User: What chemical problem does this site on a gammaproteobacterial DNA-deoxyinosine glycosylase pose for a minibinder?
Target: MSSELLTGLAPIIGTRPRLLLLGSMPGAASLLEQRYYAHPRNLFWPFMQQLFGIPVELGYQQRCQWLTAQGIALWDVIAHCERPGSLDSAIKKSSVICNAIPQLLEAEPQIRKICFNGAKAAEEFKRHLLPLLKHRTDIKYVQLPSSSPAHASQSKEQKLELWAKALG
Starting binder: MRRERVVRPAEAERLRRAAAPRTFMLQRSRDGRVEIPFETSDGENFLVRGDPAELRRYARRQGFPPWYLAFIR

A model of the two together, with the target as the first chain:
């Protein structure tokens, strides 16, 4: 059995991104399929349909094209980590290596909003990356309830309301 | 599994009739190779595969931002 060291996905980004949506590290289904939010019960793509009309029956590549047309870029905070299970709580803190998000934000200065898909993403960003971004006082940060099926503390409707406010 | 035709960069350029892509994204094959998704205007899906240097040149010609090329191996 090979190492449990995981490598996340490359970002998905359009030509004029306004908003960067960050997860912590892709879940097991997403890493297996090499697609963002691939778990069939993840609410992300259903939320994108509700908010922007992106049909969930479209192929993944087309859904990404529709998404970036809304000015939304996707990435994750963590580039590499050890995670024995599939949950954010299993991430070994000492193993975390973050993606070069400060460099992305320098290259795409029109990104003025960062939304975190879940608490772990916000936590790791605050710990490792936020100190490198003190000069970007124009960026607004919003933490969202996770779209993951593991996050059951709020109803789908409660989550959608918060997601709509942040991404709309 | 959806069938996606794998092509080399030169073939992808021949198939392209529209403006440069407006979405920059990568995929990775089961054996770890980076692939660049490409969809024609009529909805046919392709994966552009080649060695990293070849793929970076292709991506540059397709308008990928210079900083993005670092993700191509």
């Amino acid at each position: 059995m090979s190492s449990e060291l995981l490598t996340g996905l490359a970002p998905i980004i359009g030509t004029r991104p306004r908003l960067l949506l960050l997860g912590s590290m892709p879940g097991a289904a997403s890493l297996l399929e090499q697609r963002y939010y691939a778990h069939p019960r993840n609410l992300f793509w259903p939320f994108m349909q509700q908010l922007f009309g992106i049909p969930v029956e479209l192929g993944y590549q087309q859904r990404c094209q529709w998404l970036t047309a809304q000015g939304i870029a996707l990435w994750d905070v963590i580039a590499h980590c050890e995670r024995p299970g599939s949950l954010d709580s299993a991430i070994k803190k000492s193993s975390v290596i973050c993606n070069a998000i400060p460099q992305l934000l320098e290259a795409e200065p029109q990104i003025r909003k960062i939304c975190f898909n879940g608490a772990k993403a916000a936590e790791e960003f605050k710990r490792h990356l936020l100190p490198l971004l003190k000069h970007r006082t124009d960026i607004k940060y919003v933490q969202l309830p996770s779209s993951s099926p593991a996050h059951a503390s709020q109803s789908k409707e409660q989550k959608l309301e918060l997601w709509a406010k942040a991404l709309g | 599994m959806r069938r996606e035709r794998v092509v080399r960069p030169a073939e992808a350029e021949r198939l392209r009739r529209a403006a440069a892509p407006r979405t920059f994204m990568l995929q990775r094959s089961r054996d770890g190779r980076v692939e660049i998704p490409f969809e024609t205007s009529d909805g046919e899906n392709f994966l552009v595969r080649g060695d990293p240097a070849e793929l970076r040149r292709y991506a540059r010609r397709q308008g990928f931002p210079p900083w993005y090329l670092a993700f191509i191996r």

Model: The binder has to cover nonpolar groups while accommodating polar ones close by. The target offers a loop from A10 to T15, with W75, L104 and A107 nearby, and a glutamine-rich helix carrying Y60, Q61, Q62, C64, Q65 and T68. All structures here are computed, so every effect on binding is a prediction, not a measurement.

User: The starting binder is the reference until a step improves on it. What does the binder replacement R2N do?

Model: The modelled interaction stays about the same. R2, in the binder's N-terminal loop, has no steady contact, whereas N2 rests against target L58 and G59. Binder E4 also gains a salt bridge to target R35, but these additions bring no clear benefit.

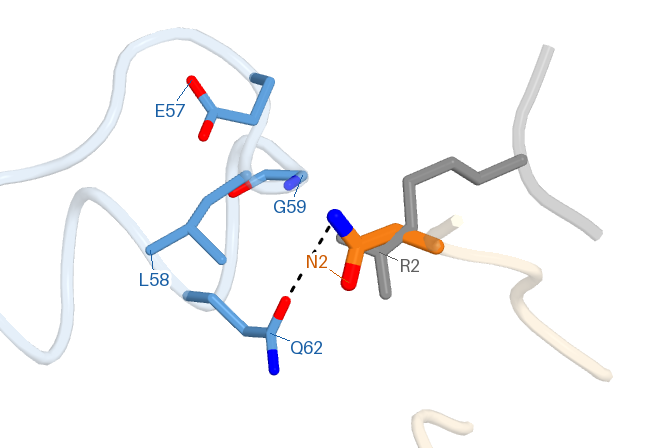
R2N near target E57, L58, G59 and Q62, with the old binder laid onto the new pose, the old side chain gray, the new one orange and target residues blue. Each close-up shows one of several predicted models, with close polar atoms joined by dashes; some don't hold up in repeat predictions, and the text doesn't count them.

User: What about F24Y?

Model: It leaves the modelled interaction essentially unchanged. This binder loop residue forms a backbone-to-backbone hydrogen bond with target I13 and lies against I13, G14 and T15. Tyrosine keeps all but the G14 contact, and its hydroxyl finds no steady partner.

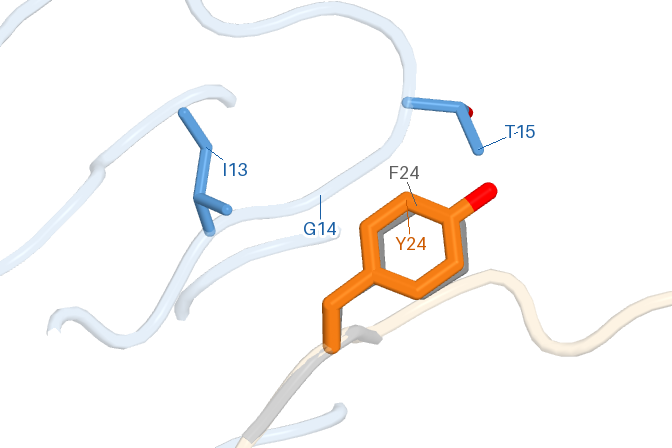
F24Y beside target I13, G14 and T15.

User: And F24M, which removes the ring?

Model: The modelled interaction is about as strong as before. M24 touches only target I13 but preserves the backbone bond, while binder N45 gains a hydrogen bond to target Q61. Position 24 probably contributes mainly through its backbone, which all these side chains share.

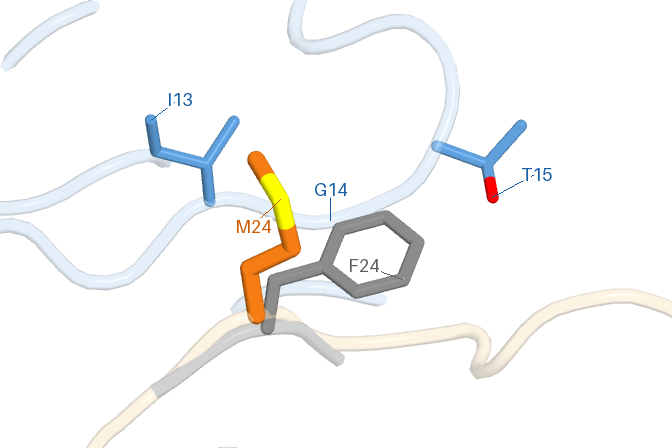
F24M beside target I13, G14 and T15.

User: How does M25L/R28Y fare?

Model: There is no real change in the modelled interaction. Binder loop residue M25 nestles among target I12, Y60, Q61 and C64, whereas L25 only grazes P11, I12 and Y60. On binder strand 2, Y28 keeps the arginine's contact with target Q34 and adds a backbone hydrogen bond to it. Gains and losses may cancel, but the replacements cannot be judged separately.

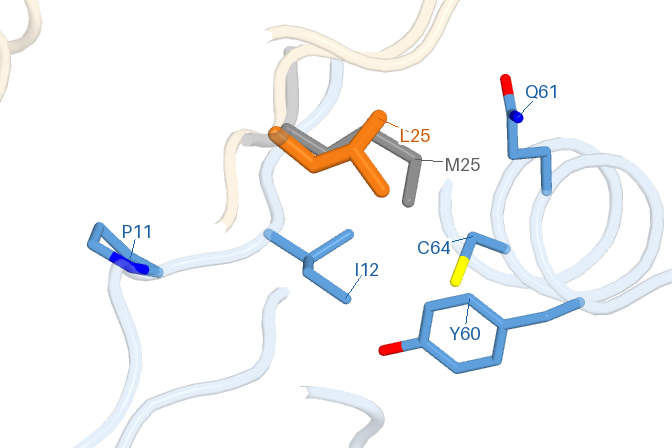
M25L with target P11, I12, Y60, Q61 and C64.

User: What happens with Y68V?

Model: The modelled interaction gets much weaker. From binder helix 3, Y68 covers target P11 and I13 and hydrogen-bonds to the P11 backbone. Valine only brushes I13, and is presumably too short to cover this nonpolar patch.

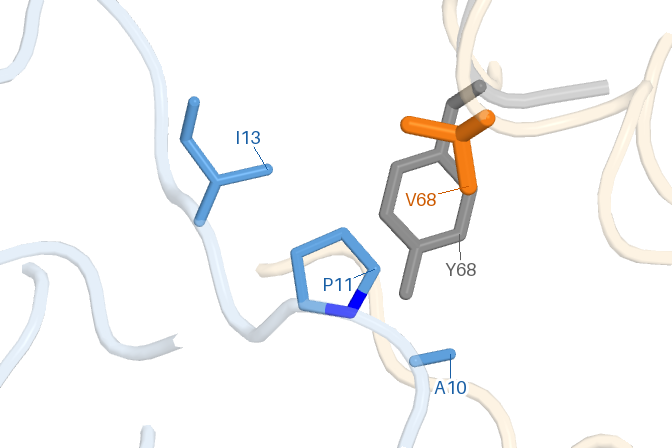
Y68V facing target A10, P11 and I13.

User: What comes of P37L/E39D?

Model: This step greatly weakens the modelled interaction, and no reliable binding arrangement emerges. In the reference, these strand 3 residues meet the target helix: P37 lies against Q61, and E39 touches and hydrogen-bonds to Q62. Losing proline's rigidity or shortening the acid could each disturb that fit, so neither can be singled out.

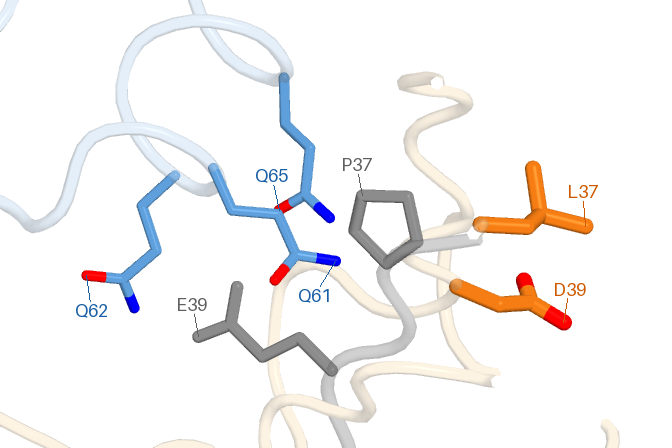
P37L/E39D near target Q61, Q62 and Q65, with the variant laid onto the earlier design's pose.

User: Does R28K matter?

Model: Hardly, as the modelled interaction holds level. Lysine lies against target Q34 just as arginine does, which suggests the guanidinium group has no special role here.

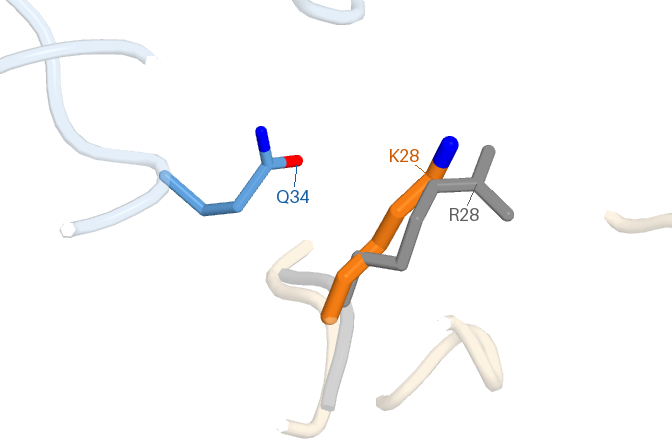
R28K beside target Q34.

User: And E39V?

Model: The modelled interaction gets stronger, and this design becomes the reference. Valine gives up the hydrogen bond to target Q62 but fits against Q61, Q62 and Q65. Binder W67 also touches target P11, though it does so in several neutral steps too. A likely explanation is that a nonpolar side chain can lie on the glutamines' methylene groups without the cost of stripping water from a carboxylate. Valine also suits a strand.

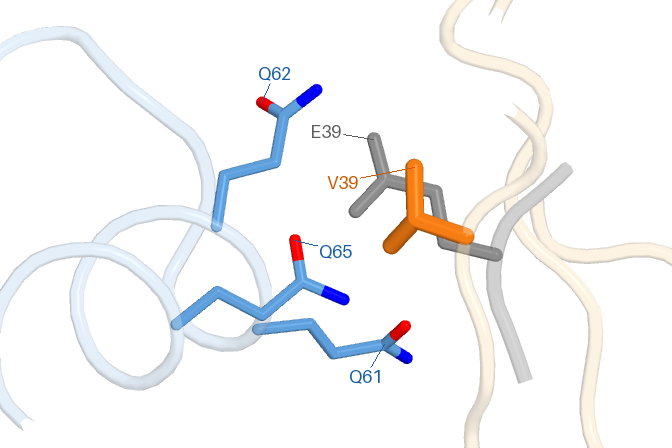
E39V against target Q61, Q62 and Q65.

User: With V39 carried forward, what does R2Y do?

Model: It makes no appreciable difference to the modelled interaction. Neither arginine nor tyrosine holds a steady contact from this position. Binder M25 loses touch with target Q61, at no evident cost.

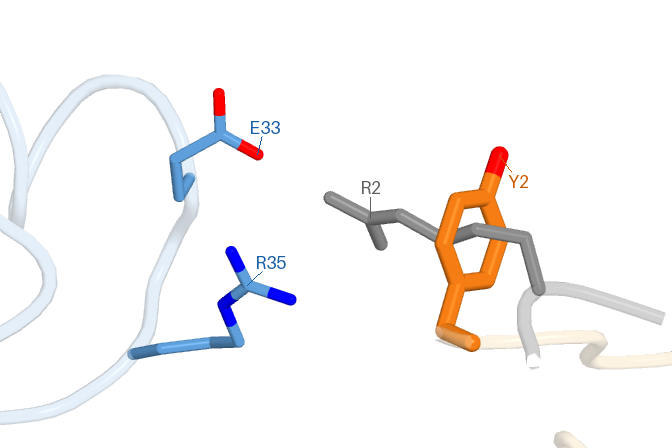
R2Y with target E33 and R35.

User: How about L26R/F46L?

Model: The modelled interaction becomes far weaker, with no dependable placement of the binder. In the reference, loop residue L26 sits on target A10, while F46 on strand 4 scarcely reaches target Q61. Arginine may bring charge to a nonpolar contact, or the smaller L46 may unsettle the binder's fold; this step cannot distinguish them.

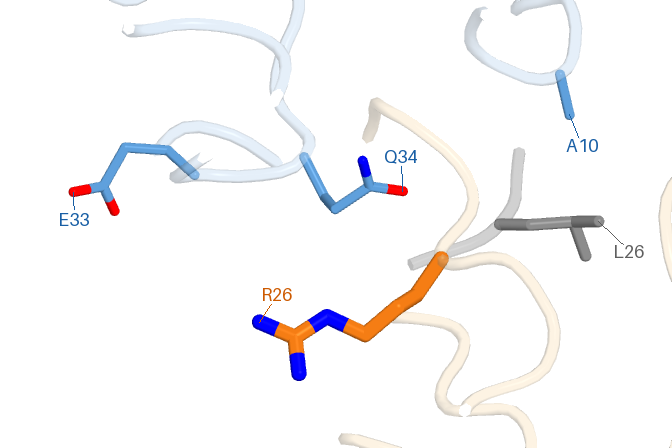
L26R near target A10, E33 and Q34, with the variant laid onto the earlier design's pose.

User: What is the effect of M1Q/Y68F?

Model: The modelled interaction remains comparable. Binder position 1 has no steady contact in either form. F68 loses the hydrogen bond to the target P11 backbone but still covers P11 and I13. Set beside the valine result, this suggests that the ring matters more than the hydroxyl.

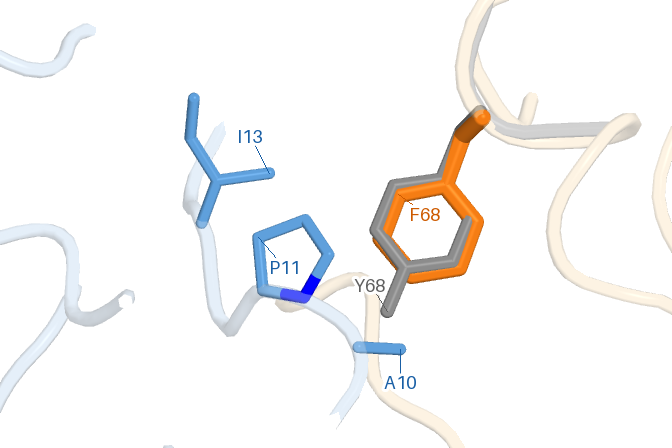
Y68F facing target A10, P11 and I13.

User: And R22K?

Model: Little changes in the modelled interaction. Binder loop residue R22 only skims target I13, G14, T15 and T68, and lysine skims all but I13. Neither long, basic side chain appears to find a firm hold.

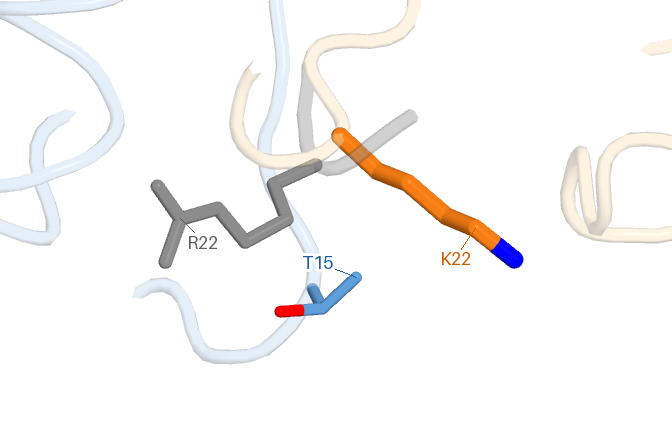
R22K beside target T15.

User: What does V39L give?

Model: A modelled interaction of about equal strength, so V39 stays. Leucine keeps the contact with target Q62 but loses Q61 and Q65. Valine's advantage over glutamate may therefore owe more to being nonpolar than to its wider contacts.

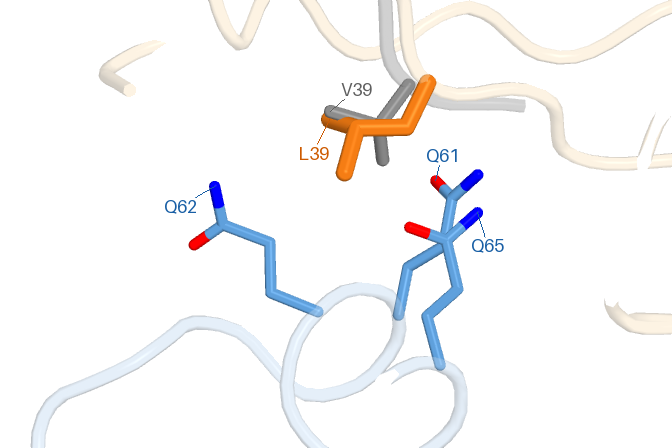
V39L against target Q61, Q62 and Q65.

User: What about F46I?

Model: The modelled interaction is largely unaffected. Like phenylalanine, isoleucine makes only glancing contact with target Q61. A ring seems unnecessary here, which points suspicion at L26R in the earlier pair, although leucine at 46 is not tested alone.

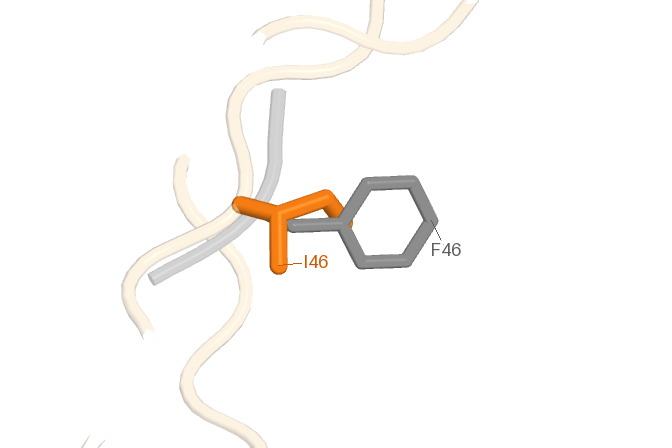
F46I, with no target residue close enough to be drawn.

User: How does R22S/N45I turn out?

Model: It makes the modelled interaction stronger, and both replacements enter the reference. S22 trades arginine's fleeting contacts for a backbone-to-backbone hydrogen bond with target T15. On strand 4, I45 settles against target Q61, which asparagine hardly reaches, and binder Q27 now lies against Q61 too. A small residue may let the backbones approach, and isoleucine may give the glutamine a better nonpolar surface, but the credit cannot be divided.

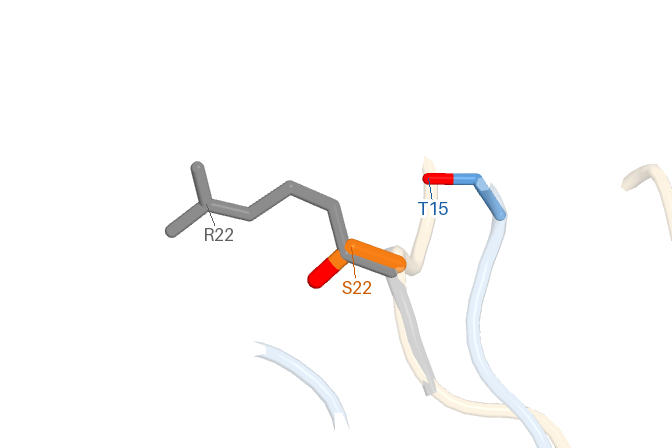
R22S beside target T15.

User: From that reference, what does M25V/I45P do?

Model: The modelled interaction weakens sharply. V25 retains target I12 but loses Y60, Q61 and C64. P45 just brushes Q61, and binder Q27 loses its contact and hydrogen bond with that glutamine. Since L25 is tolerated alongside Y28 despite light contacts, lost packing at 25 may not be the whole cause. Proline lacks a backbone NH and could distort strand 4.

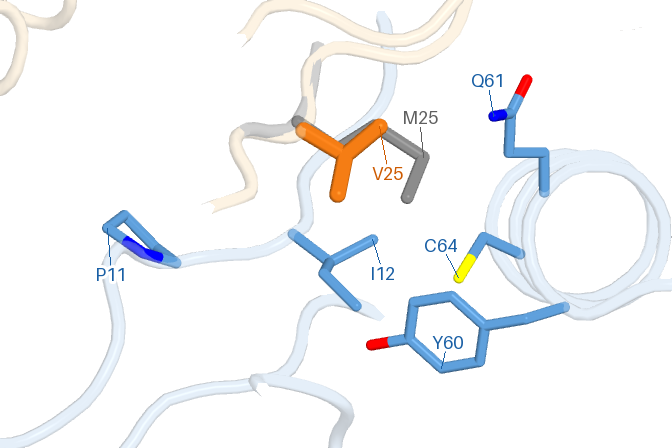
M25V with target P11, I12, Y60, Q61 and C64.

User: And Y68E?

Model: The modelled interaction gets far weaker, and the binder has no trustworthy pose. Tyrosine's contacts with target P11 and I13 call for nonpolar surface, which a carboxylate supplies poorly. Charged glutamate also cannot donate a hydrogen bond to a backbone carbonyl. Loss of the ring probably underlies both this result and the valine one.

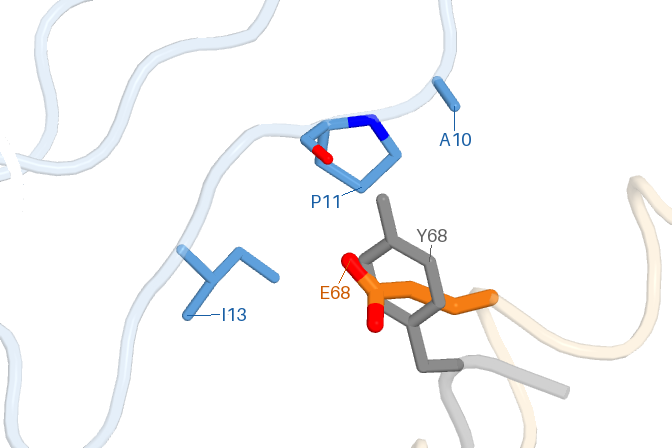
Y68E near target A10, P11 and I13, with the variant laid onto the earlier design's pose.

User: Which design comes out best overall?

Model: The one carrying R22S/E39V/N45I, with a confidently modelled interface and stronger predicted binding than the start.
Final binder: MRRERVVRPAEAERLRRAAAPSTFMLQRSRDGRVEIPFVTSDGEIFLVRGDPAELRRYARRQGFPPWYLAFIR

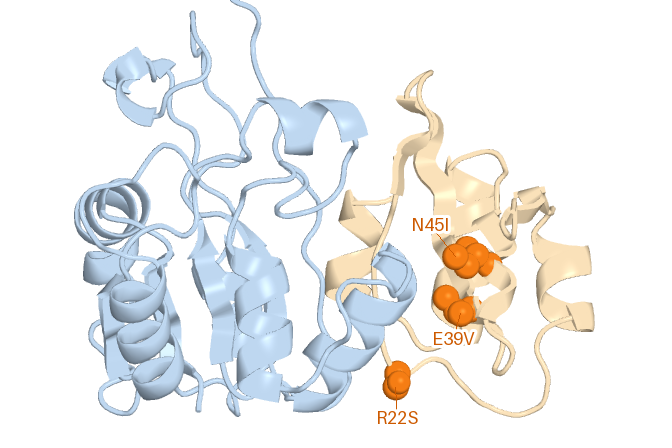
The whole final complex, with the target pale blue, the binder pale orange and side chains that differ from the start as orange spheres.

User: So what does this target want from a binder?

Model: The predictions favor an aromatic ring, tyrosine or phenylalanine, at binder position 68, over target P11 and I13. Beside it, binder W67 meets target P11, I13, L104 and A107, and binder F71 meets target A10, P11 and W75, though neither is varied here.

Along the target loop, the favored design pairs backbones, binder 24 with target I13 and binder 22 with target T15. Position 24 accepts several bulky side chains, and 22 carries a small serine. Binder L26 covers target A10, while binder M25 spans target I12 and the helix.

On the helix's glutamines, the predictions favor valine or leucine at binder 39. Binder P37, I45 and Q27 surround target Q61, with I45 supported only together with S22. Binder positions 1, 2, 28 and 46 tolerate some variation.

The predictions argue against a short or acidic side chain at binder 68, and against the pairs P37L/E39D, L26R/F46L and M25V/I45P, whose individual contributions remain unresolved.